A glycine, set between a lysine and an alanine in a β-strand, leaves a gap among the side chains of the site examined here. The site belongs to a surface antigen domain-containing protein from Gammaproteobacteria, and the binder is a nanobody that meets it through CDR2 and CDR3. All structures and changes in binding reported here are predicted, not measured.

Target sequence: MMKKTGLFLIVLISMLMAAQSHGLGLGMLDFLPVKHFTDEDWRMAKASAGKALQQGKEGQVFTWLNEANNHKGAYKLLNILEVDGRACRDLYIRHITRNYKGSGSYRFCKMDSGEWKTTGRTPDE

Starting nanobody: QVQLQESGGGLVQAGGSLRVSCAASGRTSSLVAMAWFRQAPGKEREFLAAMILDLLTDYGDSVRGRFTISRDYAKNSVDLQLDGLRPEDTAVYYCAATEDRDFPFRPGDFDYWGQGTQVTVSS

Co-folded model of the target and the binder:
Amino acid sequence: MMKKTGLFLIVLISMLMAAQSHGLGLGMLDFLPVKHFTDEDWRMAKASAGKALQQGKEGQVFTWLNEANNHKGAYKLLNILEVDGRACRDLYIRHITRNYKGSGSYRFCKMDSGEWKTTGRTPDE
Amino acid sequence: QVQLQESGGGLVQAGGSLRVSCAASGRTSSLVAMAWFRQAPGKEREFLAAMILDLLTDYGDSVRGRFTISRDYAKNSVDLQLDGLRPEDTAVYYCAATEDRDFPFRPGDFDYWGQGTQVTVSS
Repeated sequence: MMKKTGLFLIVLISMLMAAQSHGLGLGMLDFLPVKHFTDEDWRMAKASAGKALQQGKEGQVFTWLNEANNHKGAYKLLNILEVDGRACRDLYIRHITRNYKGSGSYRFCKMDSGEWKTTGRTPDE
Repeated sequence: QVQLQESGGGLVQAGGSLRVSCAASGRTSSLVAMAWFRQAPGKEREFLAAMILDLLTDYGDSVRGRFTISRDYAKNSVDLQLDGLRPEDTAVYYCAATEDRDFPFRPGDFDYWGQGTQVTVSS
């Protein structure tokens, strides 16, 4: 196994999910497909999720598809809100790799740096 | 190019059910979404349901809970199950498809359209 792939995966999981400290086990299972993301999958996912967070309207769906491996994702903007003076957005996230799929709803808030970071999983329903 | 062909329309009594199907042919690997719309005489085209990359389904508010979109992988079709039909569901039902990755499900966001199939619900 190439060390670059393993290191890249760890970094990208941290960038997408600050909530490694949240809901033990359940949150990790929902994101199992990201463990199998290639570098290109991550680039497409970040571009699409970033567009959803920056430009999305409630109910709007953003997608990506990596035709080389048939990995794909969809991001539905659920809520636009403000929490403690910060712009926040709730996204429903669904990813599929060849043999695995996962989904969940997550809150992202815009940091002072301008970056969007997850603050955790939102309640289902 | 992509060609879409609807089938399964017909006459049904109120409270009944019907299944419409959309077969896609041509260069279908580039499609991001397939959707169902309908148009009653004198009305604007209305979004009903969409299937997005086999990942997500979405529904118009007027049909949520009554209509179900699904993919039939054996026939390579996207089907819409119409349950609890009412006379106001009478319309031409259209299949549409798009290669666009980002959309709010408006008719103008779809590149390919079928010819439509008539659904008539008698009271």

Residues are numbered sequentially along each chain, not by an antibody scheme. Mutations are always in the binder. Each variant is made from, and compared with, the best design so far, called the incumbent.

## Variant 1: R101M and F105V

Consider R101M and F105V in CDR3, where R101 hydrogen-bonds through its backbone to target T63 and F105 rests on target V61. Relative to the starting design, predicted affinity is lowered. No reliable binding mode emerges. Valine may be too short to reach V61, but the two effects cannot be separated.

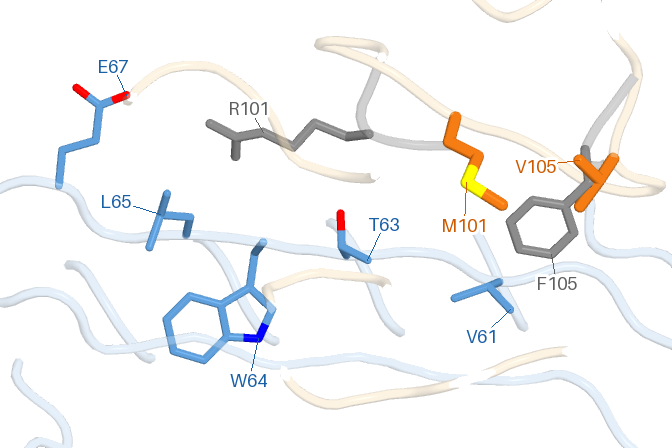
R101M and F105V overlaid on the earlier pose near V61 and T63, with old side chains gray, new ones orange and target residues blue. The close-ups each come from a single predicted structure, whose polar contacts are dashed; some don't hold up in repeat predictions, and the text doesn't count them.

## Variant 2: D102F

D102 in CDR3 lies against target F62 and forms a salt bridge with K51 on a target helix. Predicted binding with D102F worsens. The complex cannot be modelled with confidence, probably because phenylalanine offers the lysine no countercharge.

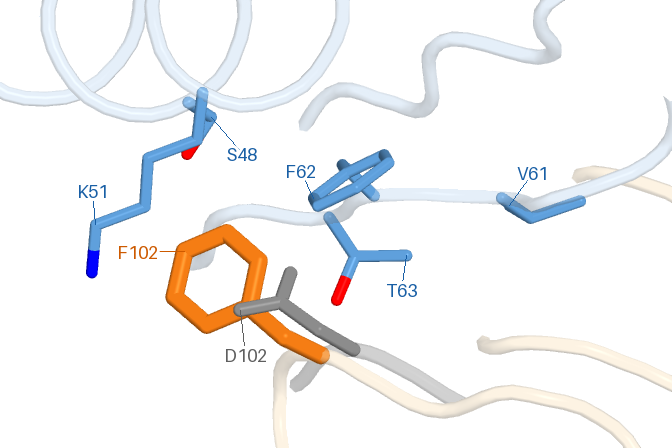
D102F beside target K51 and F62.

## Variant 3: L53V and L56M

In CDR2, L53 touches target T63, and L56 touches target V61 and Y92. After L53V and L56M, the binder is predicted to bind more loosely. Its placement is uncertain. Both mutations remain hydrophobic, which suggests that shape matters at one or both positions.

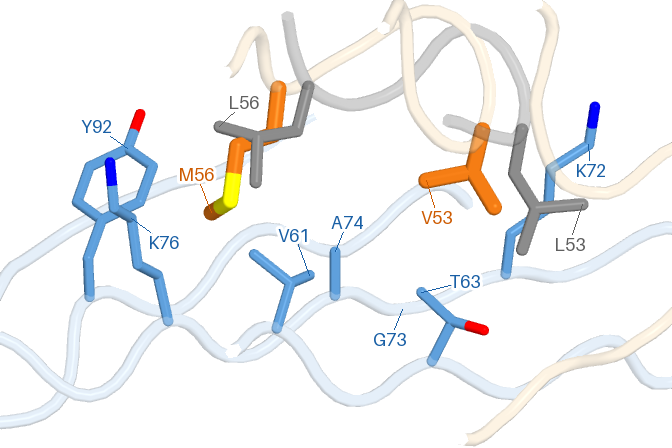
L53V and L56M near target V61, T63 and Y92.

## Variant 4: P104M

Consider P104M, at a CDR3 proline with no lasting target contact. Predicted affinity is raised greatly, and this variant becomes the incumbent. M104 lies against target G59 and Q60. Binder F103 now packs against target V61 as I52 leaves it, and the backbone of L53 gains a hydrogen bond to target K72. Methionine probably adds buried surface, while removing proline may let the loop settle along the strand.

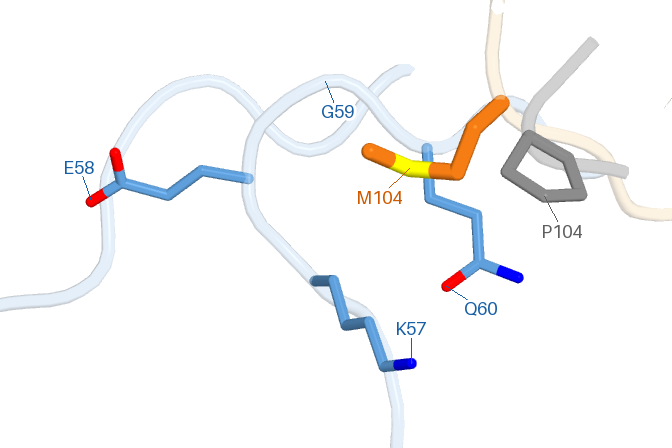
P104M beside target G59 and Q60.

## Variant 5: L55M and F103Y

L55 covers target K72, G73, A74, R94 and I96, with a backbone hydrogen bond to R94. F103 meets target V61 through both backbone and side chain. Predicted binding with L55M and F103Y worsens sharply. Both new residues keep these contacts, and only the contact of binder L56 with target A74 disappears, which hardly explains so large a loss.

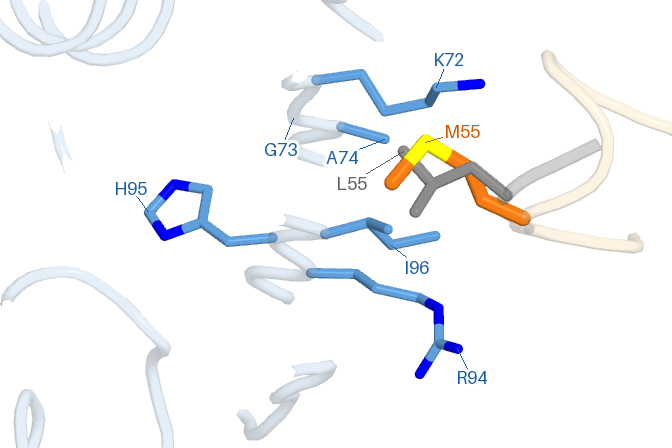
L55M among target K72, G73, A74, R94 and I96.

## Variant 6: L53H and L56V

L53 touches target T63 and bonds to K72, while L56 now reaches target A74, Y92 and R94. After L53H and L56V, the binder is expected to bind more loosely. H53 adds contacts with target L65 and K72 and a hydrogen bond to the W64 backbone. However, V56 retains only R94, and binder L55 leaves target K72, G73 and A74. The lost packing seems to outweigh the additions.

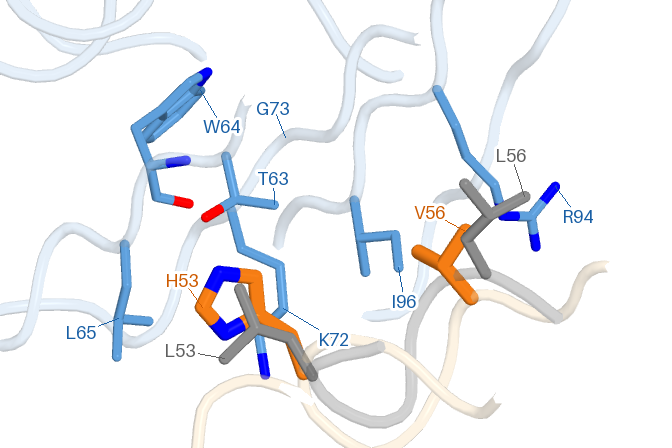
L53H and L56V near target T63, W64, L65, K72 and R94.

## Variant 7: L56K and R101E

Consider L56K and R101E, which replace the leucine on target A74, Y92 and R94 and the arginine bonded to target T63. Predicted affinity is lowered greatly. K56 touches only Y92, and E101 keeps the backbone pairing with T63 but loses the further hydrogen bond. Binder I52 regains target V61, but L53 and L55 lose their hold on target K72, and L55 also leaves G73. A lysine near target R94 may be repelled, though either mutation could be responsible.

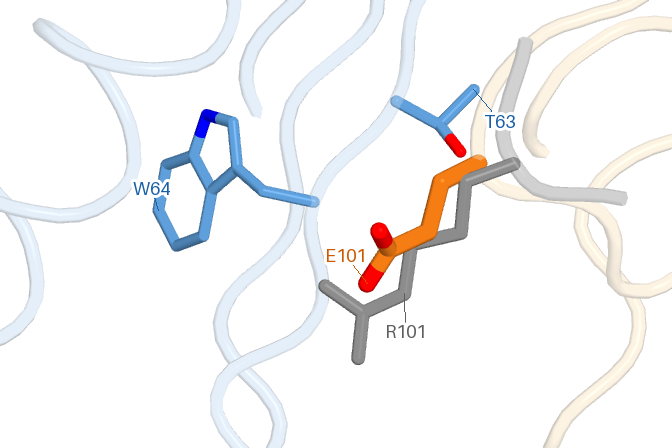
R101E beside target T63 and W64.

## Variant 8: L55R and D102F

L55 occupies the patch around target G73, and D102 pairs with target K51. Predicted binding with L55R and D102F worsens sharply, and no dependable pose is found. D102F is already predicted to be unfavorable alone, and an arginine between target K72 and R94 plausibly adds repulsion.

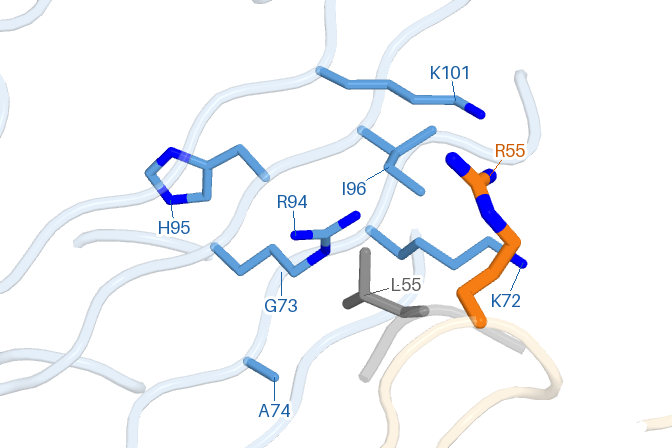
L55R overlaid on the earlier pose near target K72, G73 and R94.

## Variant 9: I52S and D102F

I52 in CDR2 only grazes target T63, whereas D102 contacts target K51 and F62. After I52S and D102F, the binder is predicted to bind far more loosely. The model gives no clear placement. The missing salt bridge is again a likely cause, leaving the role of serine unresolved.

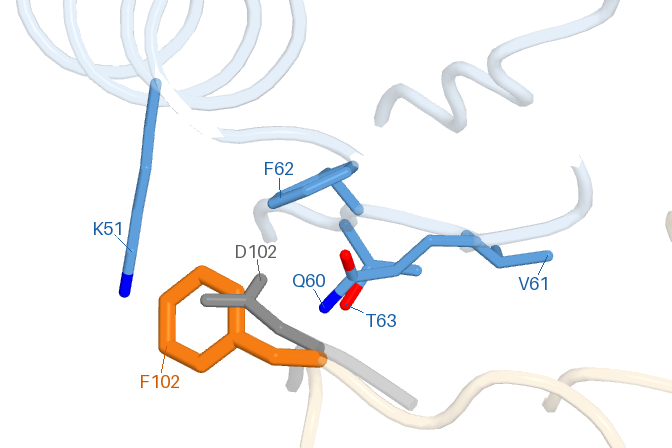
D102F overlaid on the earlier pose near target K51 and F62.

## Variant 10: R101K and F105L

Consider R101K and F105L, at the residues that bond to target T63 and rest on target V61, respectively. Predicted affinity is raised, and this variant becomes the incumbent. K101 and L105 preserve those contacts, and binder I52 returns to V61. Leucine may cover the valine while leaving more room for its neighbors than phenylalanine does.

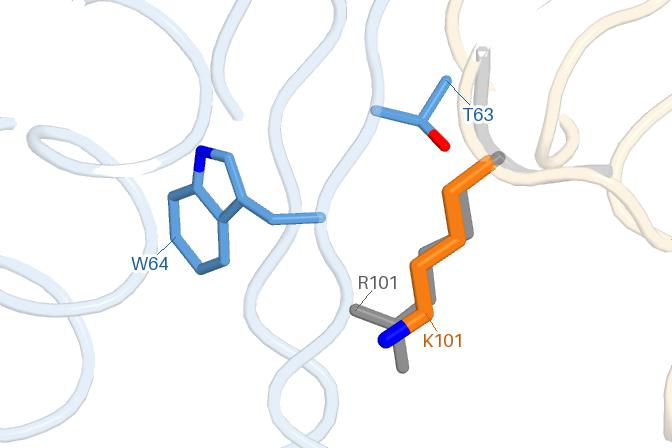
R101K beside target T63 and W64.

## Variant 11: L55A

L55 spans two target strands, from K72, G73 and A74 to R94 and I96. Predicted binding with L55A worsens sharply, and the pose becomes unreliable. Alanine could still make the backbone hydrogen bond, so the loss points to the side chain, which presumably must fill the space above the glycine.

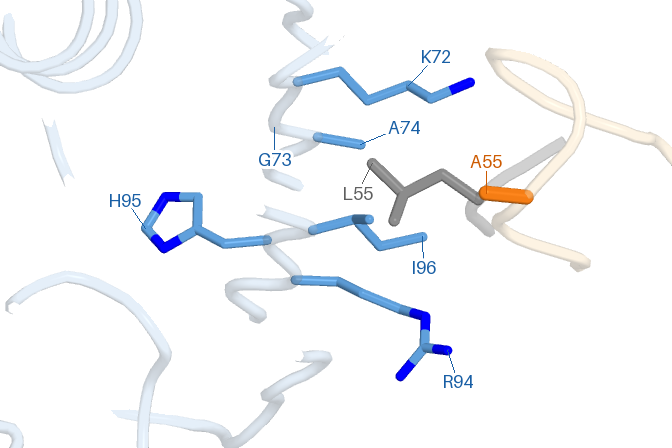
L55A overlaid on the earlier pose near target G73, A74, R94 and I96.

## Variant 12: K101R

K101 holds target T63 through its backbone. After the reversion K101R, the binder is expected to bind about as before, and the incumbent keeps its lysine. Arginine makes the same hydrogen bonds, which is unsurprising for main-chain contacts. This suggests that F105L supplies the gain in variant 10.

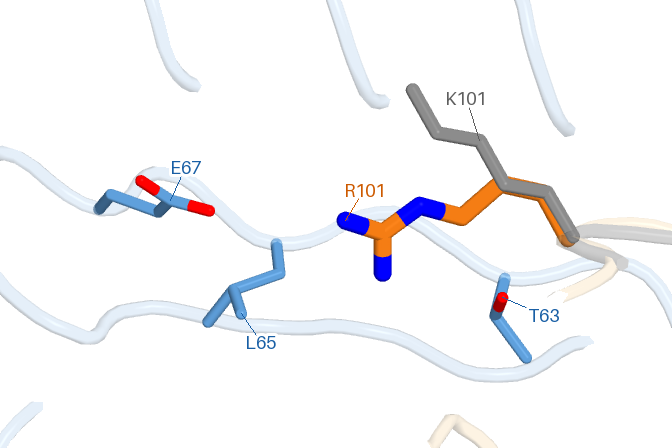
K101R near target T63, L65 and E67.

## Variant 13: F103L

Consider F103L, where the phenylalanine both pairs with the backbone of target V61 and covers its side chain. Predicted affinity is lowered greatly. L103 keeps the hydrogen bond but loses the packing. Binder L56 reaches V61, and binder R106 no longer sits near the like-charged target K57, yet neither change compensates. The phenyl ring appears to provide a fit that leucine cannot.

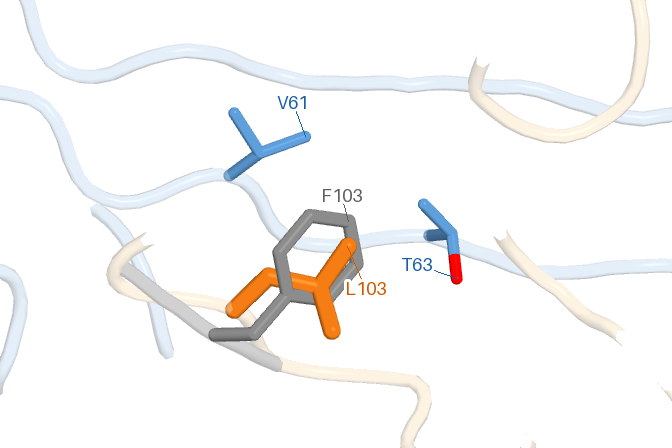
F103L beside target V61 and T63.

## Variant 14: L53F and F103E

L53 lies against target T63 and K72, and F103 against target V61. Predicted binding with L53F and F103E worsens sharply, with no trustworthy pose. Glutamate puts a charge against a nonpolar valine, and the larger ring at 53 may also crowd the interface.

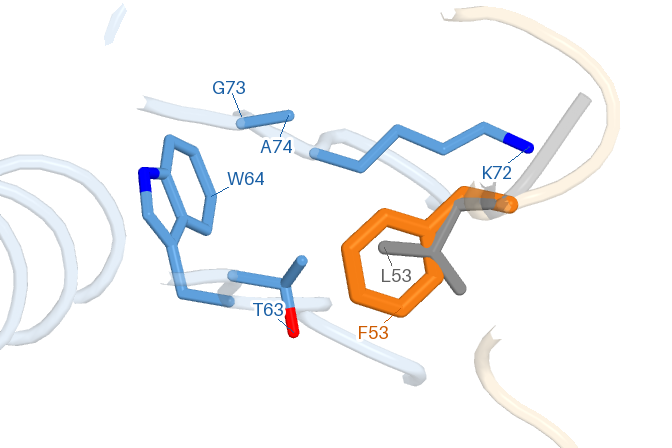
L53F overlaid on the earlier pose near target T63 and K72.

## Variant 15: L56Y and D102I

L56 contacts target A74 and Y92, and D102 bridges to target K51. After L56Y and D102I, the binder is predicted to bind far more loosely. Its position on the target is unresolved. Isoleucine, like phenylalanine, cannot form the salt bridge, and tyrosine may be too bulky at 56.

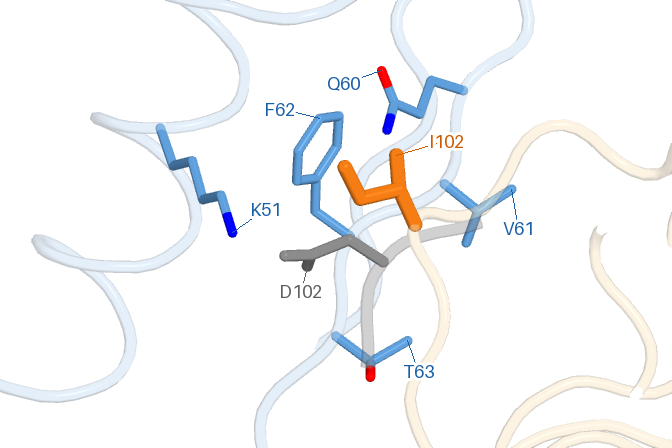
D102I overlaid on the earlier pose near target K51 and F62.

## Variant 16: D54S and L105S

Consider D54S and L105S, where D54 in CDR2 brushes target K72 and I96 and L105 covers target V61. Predicted affinity is lowered. Neither serine keeps a steady contact. Uncovering V61 is a plausible cause, although removing a negative charge near K72 may contribute.

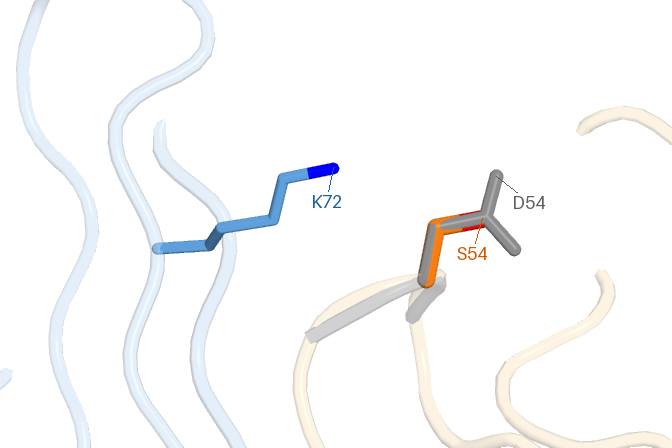
D54S beside target K72.

## Variant 17: L55M and D100N

L55 fills the patch around target G73, while D100 in CDR3 makes no persistent target contact. Predicted binding with L55M and D100N improves, and this variant becomes the incumbent. M55 keeps the leucine's contacts and also reaches target H95, while N100 stays off the target. The longer side chain may fit better, or the neutralized charge may act indirectly, and neither is tested alone. The result casts suspicion on F103Y in variant 5, although the backgrounds differ.

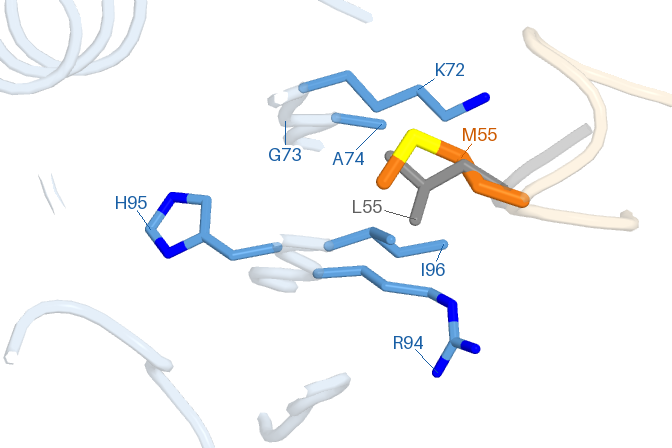
L55M among target G73, A74, R94, H95 and I96.

## Variant 18: M104L

M104 lies along target G59 and Q60. After M104L, the binder is expected to bind about as before, and methionine is retained. L104 touches only Q60, and packing is lost between binder D58 and target K76 and between binder L105 and target V61. These losses cost little, suggesting that either hydrophobic side chain serves at 104.

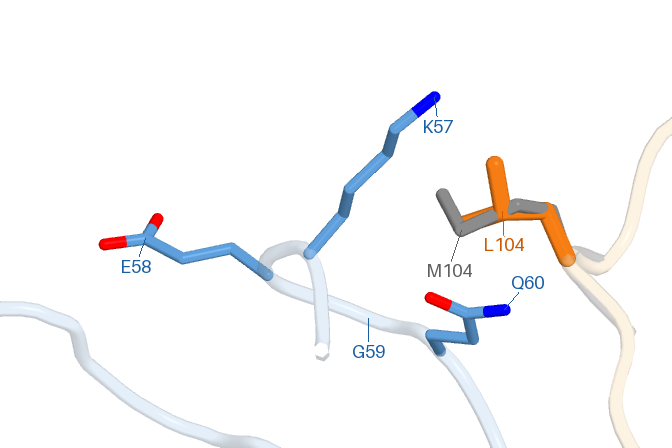
M104L beside target G59 and Q60.

## The final design

Variant 17 is the best overall, carrying L55M, D100N, R101K, P104M and F105L. Its interface is modelled with confidence, and it is predicted to bind far better than the starting nanobody.

Final sequence: QVQLQESGGGLVQAGGSLRVSCAASGRTSSLVAMAWFRQAPGKEREFLAAMILDMLTDYGDSVRGRFTISRDYAKNSVDLQLDGLRPEDTAVYYCAATENKDFMLRPGDFDYWGQGTQVTVSS

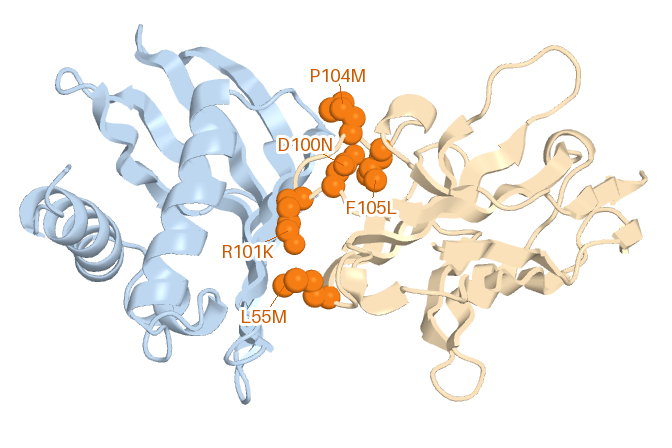
The final complex, with the target pale blue, the binder pale orange and side chains that differ from the start as orange spheres.

## What the target wants

The predictions favor a CDR3 that pairs its backbone with target V61 and T63 and surrounds the valine with nonpolar side chains. Phenylalanine is preferred at binder position 103 and leucine at 105. Position 104 takes methionine or leucine in preference to proline, and 101 takes lysine or arginine. Aspartate at 102 supplies the salt bridge to target K51, and binder D58, never varied, makes another with target K76.

In CDR2, the predictions favor methionine or leucine at 55, filling the space over target G73 and A74 beside R94 and I96. Leucines at 53 and 56 are best kept, although their replacements are tested only in pairs. The changes to avoid are shrinking 55, replacing the phenylalanine at 103, putting a hydrophobic residue at 102 and, less certainly, introducing positive charge at 55 or 56, near the target's own lysines and arginine.